The target is large ribosomal subunit protein uL13.

Target sequence: MSKDIKALQTITLDAKGKVLGRLATQAAFYLQGKHLPEYEPHHDIQQPVTITNIGSIVVTGKKATQKMYYHYSGYPGGLRSRSYEDQFQRDPTEVVRKAIYGMLPSNKLRSRRMSRVTFEV

Starting nanobody, numbered sequentially rather than by an antibody scheme: EVQLVESGGGLVQAGESLRLSCAASGSIYGILSMGWYRQPPGKQREGVAAILPFDVTLYAESVKGRFAISKANAKNTVYLQMNSLRPEDTAVYYCKVSKERKSYWGQGTQVTVSS

Folding the sequences together gives this model.
């Protein structure tokens, strides 16, 4: 291969002790290939990323209590919400996945980039 | 423009350790990665170790567990701690810095490991 082999190695990000938003920004940076000299916004650099220790991620501060997850119960006045902390206890992988998704540019590559992130508890 | 100053090479016995240093100066903002390559006698230059953004480290398989890359941000300096050296680690070691679309290379420092 004539390409930089380091660009094809899986990048591992340790989530232990990291704030959710910071972790998501770092994952999005690598998924876009911004660490590589051949980066261009529309170029699909196929950078795999693994995030480890997602159960140890820090979800604190005002955003942890202010951010709400909404769904409808189907009853009048049935809009329900769930705190960040409650949602994280239910499905920490989905919390992190959604945070990364929100950090990626909304273009045709976003779903392909998301397919390259894997999680380890 | 980035200038690189390497140091720490030398002659050692197998099993011993060396620590290489590479200090970057000049237009250093925007550096994406810093790392080390080596060129063994009669062979092509090969990657050894690198530090990427957010302190992600990468290593060649032949040096994992023996070499450790680290940096001192205040000094814009990257280090390569080379433990349990083997004769096959003998090479000229080069510091490399990547910034945007350009790579900058040091002049190289000789590491020789005798049995």
């Amino acid at each position: 291969m004539s390409k930089d082999i380091k660009a094809l190695q899986t990048i591992t990000l340790d989530a232990k002790g990291k704030v959710l938003g910071r972790l998501a920004t770092q994952a999005a940076f690598y998924l876009q290939g911004k660490h590589l000299p051949e980066y261009e916004p529309h170029h699909d650099i196929q950078q795999p990323v693994t995030i480890t220790n997602i159960g140890s991620i820090v979800v604190t501060g005002k955003k942890a209590t202010q951010k709400m997850y909404y769904h409808y119960s189907g009853y009048p006045g049935g809009l329900r919400s769930r705190s960040y902390e409650d949602q994280f206890q239910r499905d920490p992988t989905e919390v992190v996945r959604k945070a990364i998704y929100g950090m990626l540019p909304s273009n045709k590559l976003r779903s392909r980039r998301m397919s390259r992130v894997t999680f380890e508890v | 423009e980035v200038q690189l100053v390497e140091s720490g090479g030398g002659l050692v016995q197998a099993g011993e350790s060396l620590r290489l240093s590479c200090a970057a100066s000049g237009s250093i903002y925007g550096i994406l990665s810093m790392g080390w390559y080596r060129q063994p006698p009669g062979k092509q230059r090969e990657g050894v170790a690198a530090i990427l953004p957010f302190d992600v480290t990468l290593y060649a398989e032949s040096v994992k567990g023996r070499f450790a890359i680290s940096k001192a941000n205040a000094k814009n300096t990257v280090y390569l701690q080379m433990n349990s050296l083997r004769p096959e680690d003998t090479a000229v070691y080069y510091c490399k810095v990547s910034k945007e679309r350009k790579s900058y290379w040091g002049q190289g420092t000789q590491v020789t490991v005798s049995s």

All structures and effects on binding here are computed, not measured, and may be mistaken.

## Round 1: L58Y

L58Y, in the binder's CDR2, is predicted to impair binding. Leucine rests against target Q9, and so does tyrosine. The larger aromatic side chain finds no new partner, though the contacts do not explain why it fares worse. The starting design remains the parent, the design on which the next change is made.

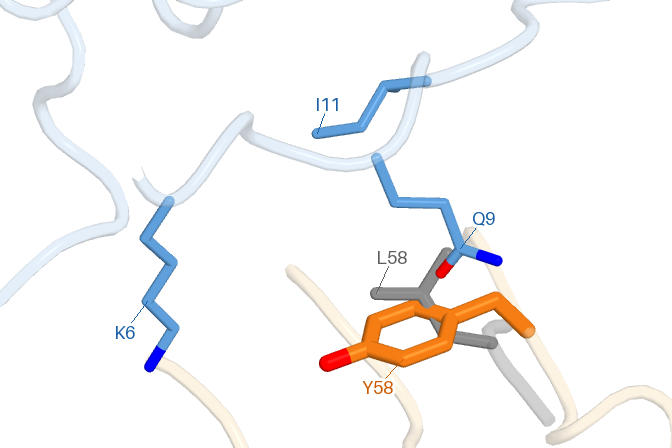
L58Y, with the old side chain in gray, the new one in orange, and target K6, Q9 and I11 in blue. Only one of the repeated predictions is pictured each time, with dashes for its possible hydrogen bonds; a bond that most other predictions lack is treated as absent in the text.

## Round 2: P53M

With P53M in CDR2, predicted binding is weaker. Proline lies against target F29 and H35, and its backbone hydrogen-bonds to Y30. Methionine keeps F29 and the hydrogen bond but loses H35, and the binder shifts on the target. A compact ring that restrains the backbone probably suits this spot better than a long, flexible chain. P53 stays.

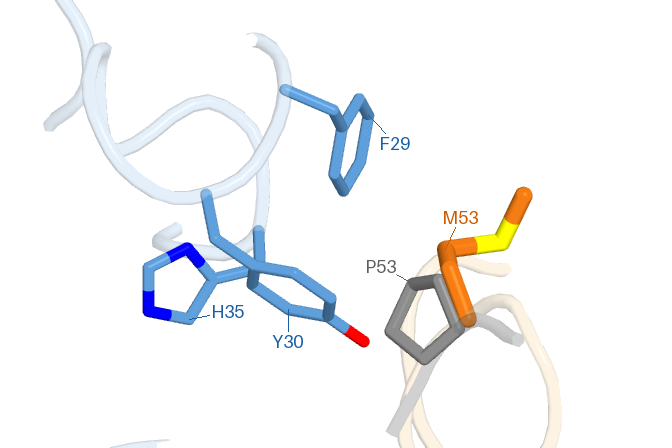
P53M beside target F29, Y30 and H35.

## Round 3: Y59R

Y59R in CDR2 is predicted to be tolerated, with no clear gain. Both side chains only graze target Q9, which may be why trading an aromatic ring for a positive charge matters so little. The parent keeps Y59.

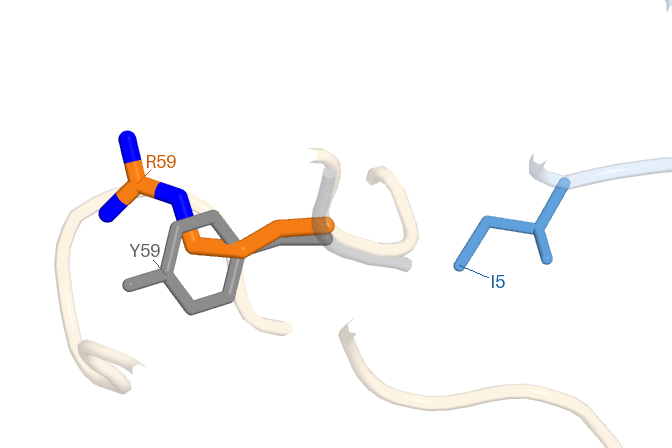
Y59R shown with target I5.

## Round 4: R101K

R101K in CDR3 is predicted to improve binding. Arginine forms a salt bridge with target E40 and a hydrogen bond to the backbone of Y39. Lysine preserves both and adds a backbone-to-backbone hydrogen bond with target P37. Its slimmer tip may let the loop settle closer while still supplying the positive charge. This variant becomes the parent.

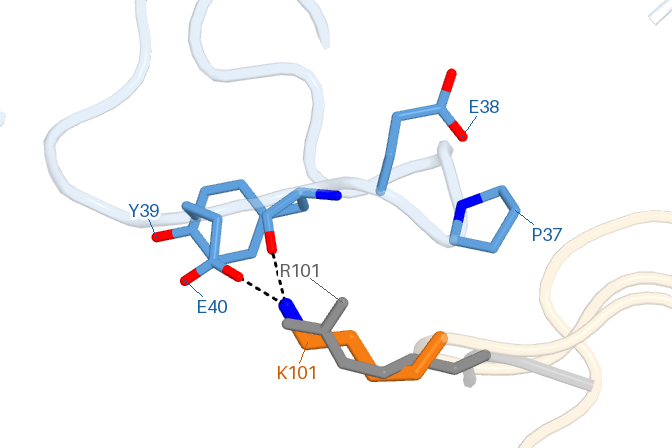
R101K alongside target P37, E38, Y39 and E40.

## Round 5: E100P

The CDR3 variant E100P is expected to be a stronger binder than the parent. Glutamate and proline each just brush target P37, so direct contacts do not account for the gain. Proline restricts backbone motion and might hold the neighboring binder residue K101 in position. The change is carried forward with R101K.

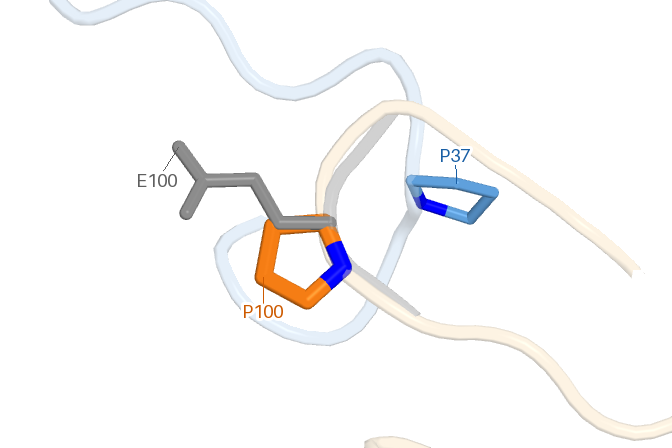
E100P near target P37.

## Round 6: L52H

L52H in CDR2 is predicted to be severely damaging. In the parent, leucine nestles against target I11 and Y30; with histidine, the binder cannot be placed reliably on the target. A flat, polar ring is plausibly a poor substitute for leucine on this largely hydrophobic surface. The change is dropped.

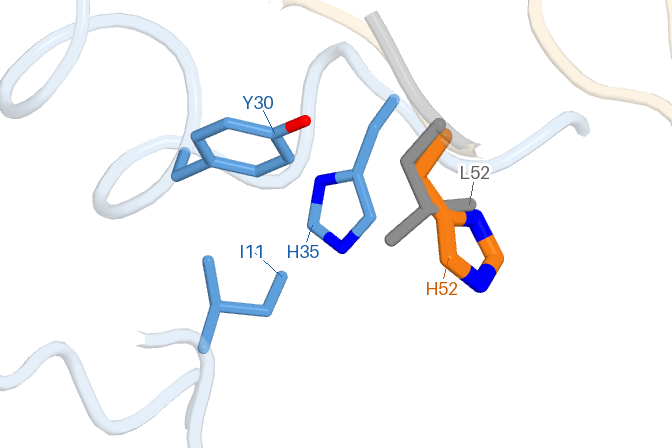
L52H laid onto the parent's pose, with target I11, Y30 and H35.

## Round 7: S103E

S103E in CDR3 scores about level with the parent. Serine hardly reaches target P37, whereas the longer glutamate lies against it. Proline offers no complementary charge, and the closer contact alone appears to be worth little. S103 is retained.

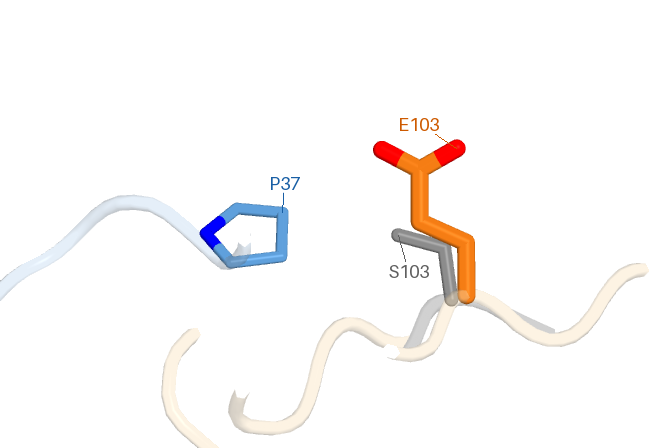
S103E next to target P37.

## Round 8: S98A

Predicted binding is essentially unchanged by S98A in CDR3. Alanine sits against target P37 as serine does, suggesting that the hydroxyl is dispensable. Elsewhere, binder L32 gains contact with target L36, without evident benefit. The parent stays as it is.

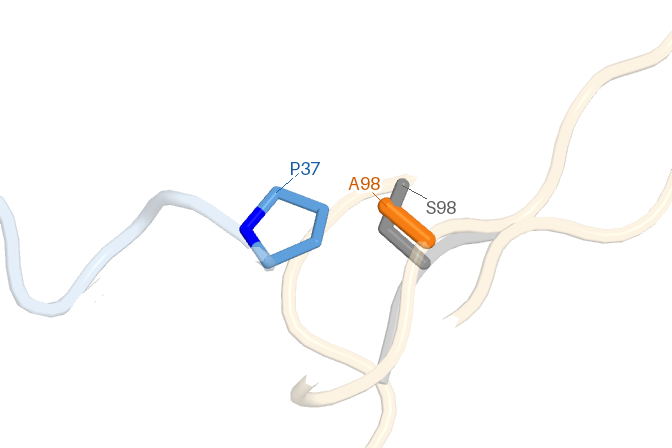
S98A beside target P37.

## Round 9: F54L

The CDR2 variant F54L is expected to be a much weaker binder. Phenylalanine presses against Q26, F29 and Y30 on a target helix, and with leucine no dependable binding arrangement emerges. Since leucine is also hydrophobic, the site seems to need the size and flat face of the aromatic ring. F54 stays.

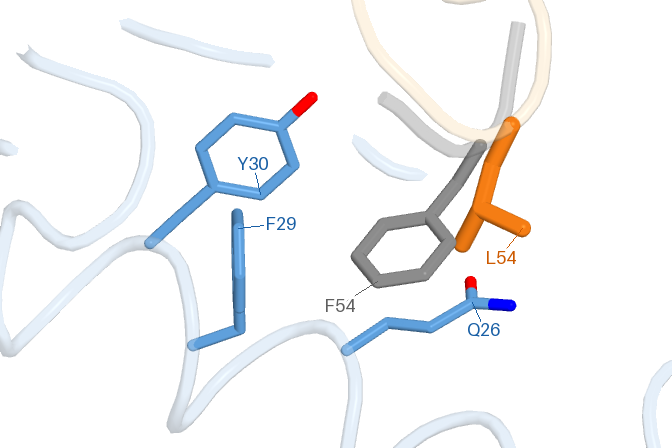
F54L superimposed on the parent's pose, with target Q26, F29 and Y30.

## Round 10: L32Y

L32Y in CDR1 scores far below the parent. Tyrosine keeps leucine's contact with target H35, but the effects spread: binder L52 loses target I11, P53 loses H35, and S98 loses P37. Binder L58 picks up I11, evidently too little to compensate. The bulkier ring may prop the binder away from its close fit. The change is discarded.

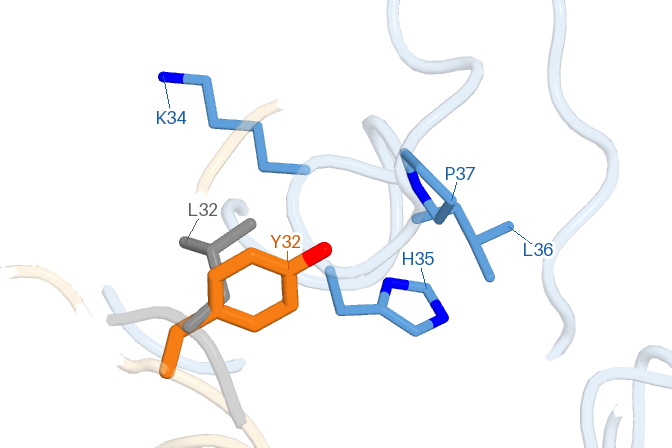
L32Y with target K34, H35, L36 and P37.

## Round 11: I28L

I28L in CDR1 is predicted to be neutral. Neither residue makes lasting contact with the target, and the two differ only in branching, so there is probably little for the interface to register. The parent keeps I28.

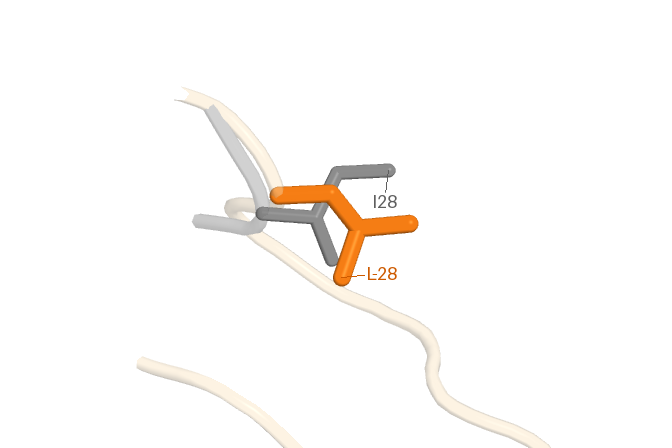
I28L, with no target residue close enough to draw.

## Round 12: T57I

With T57I in CDR2, predicted binding stays about the same. Neither the polar threonine nor the hydrophobic isoleucine engages the target consistently, so the added nonpolar surface apparently goes unused. The contact between binder L32 and target L36 appears again. T57I is not carried forward.

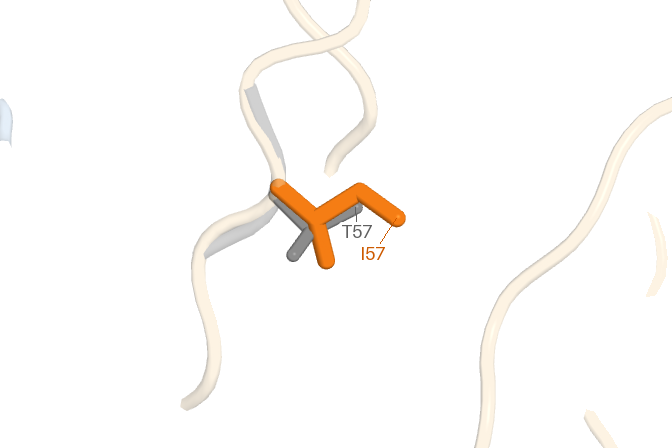
T57I, with no target residue near enough to show.

## Round 13: S103N

S103N in CDR3 is predicted to be tolerated but brings no advantage. Asparagine, like serine, only skims target P37, and its amide gains no hydrogen bond to the target. Binder L32 again reaches target L36. The parent is unchanged.

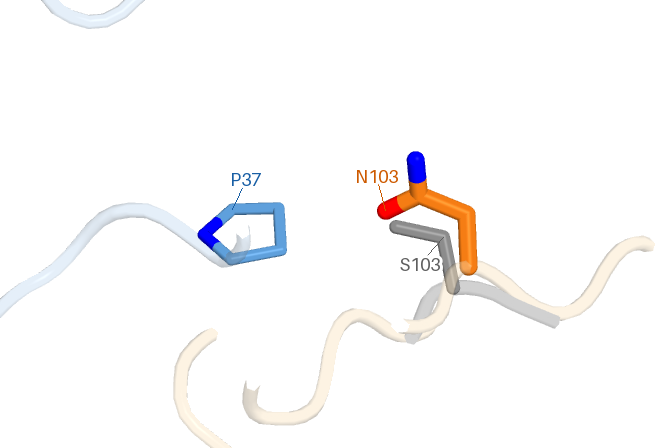
S103N near target P37.

## Round 14: L52S

L52S in CDR2 is predicted to impair binding greatly. Leucine covers target I11 and Y30, while the serine variant yields no trustworthy placement. A small polar residue thus fares poorly, as the larger histidine does, suggesting that this position needs nonpolar bulk. L52 is retained.

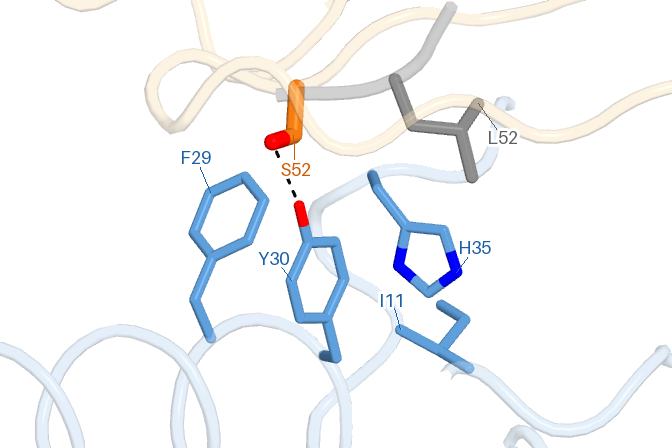
L52S with target I11, F29, Y30 and H35.

## Round 15: F54S

Predicted binding is far weaker with F54S in CDR2. The ring's contacts with target Q26, F29 and Y30 disappear, serine finds no stable partner, and the binder adopts a different pose. Together with F54L, this points to phenylalanine as an anchor that helps set the binding geometry. The parent keeps it.

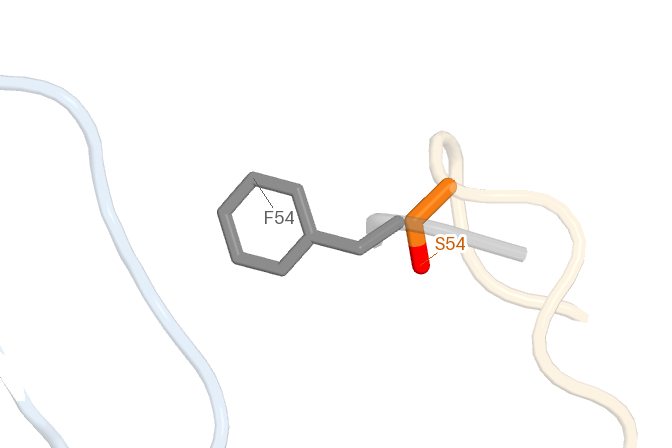
F54S, with the parent laid onto the new pose and no target residue close enough to draw.

## Round 16: P53T

P53T in CDR2 scores far below the parent. Proline here fits against target F29, Y30 and H35 and makes its backbone hydrogen bond to Y30. With threonine, the binder's position becomes uncertain. Both this short, branched residue and the longer methionine lack proline's ring, which likely shapes the loop as well as fitting the surface. P53 remains.

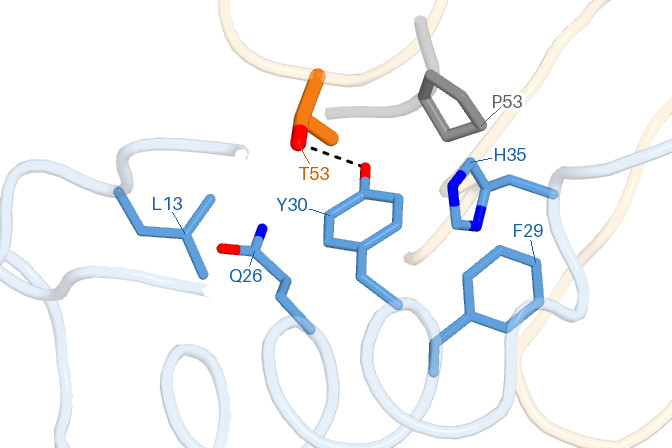
P53T with target L13, Q26, F29, Y30 and H35.

## Round 17: S103T

The CDR3 variant S103T is expected to bind about as well as the parent. Threonine has the same glancing contact with target P37 as serine, and binder L32 once more meets target L36. With glutamate and asparagine also neutral, position 103 looks peripheral. The change is not kept.

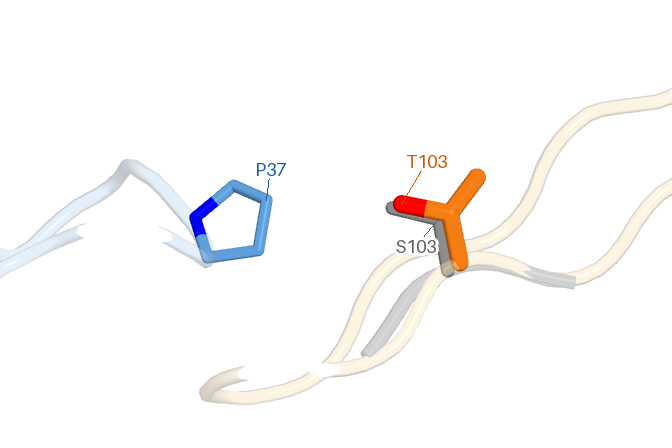
S103T beside target P37.

## The final design and what the target favors

The best design overall carries R101K and E100P: EVQLVESGGGLVQAGESLRLSCAASGSIYGILSMGWYRQPPGKQREGVAAILPFDVTLYAESVKGRFAISKANAKNTVYLQMNSLRPEDTAVYYCKVSKPKKSYWGQGTQVTVSS

It is expected to be a much stronger binder than the starting nanobody, although confidence in its modelled interface is only moderate.

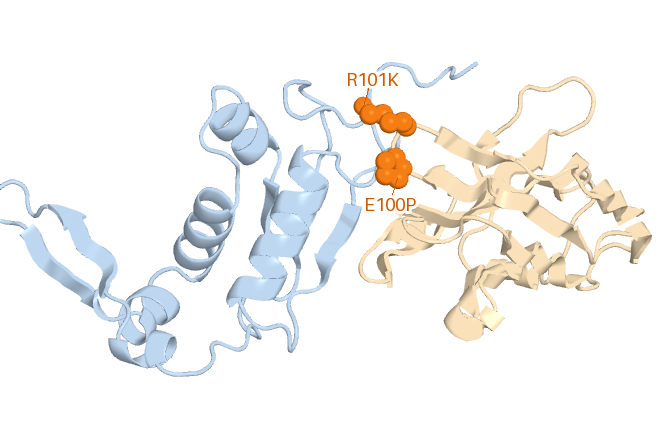
The final complex, with the target in pale blue, the binder in pale orange, and the side chains changed by E100P and R101K as orange spheres.

The predictions favor a closely fitted hydrophobic CDR2. That means an aromatic F54 against target Q26, F29 and Y30, a proline at 53 against F29, Y30 and H35, and a nonpolar L52 over I11 and Y30. Binder V56 shares that last patch, though no round tests it. Leucine is preferred to tyrosine both at binder position 58, against target Q9, and at 32 in CDR1, against target H35.

In CDR3, they favor lysine at 101, pairing with target E40 and hydrogen-bonding to the backbone at P37 and Y39, preceded by proline at 100. Either serine or alanine serves at 98, against target P37. The changes tried at binder positions 28, 57, 59 and 103 make little predicted difference.

Above all, the predictions argue against polar residues at binder position 52, replacing the proline at 53, smaller nonaromatic side chains at 54, and a bulky tyrosine at 32.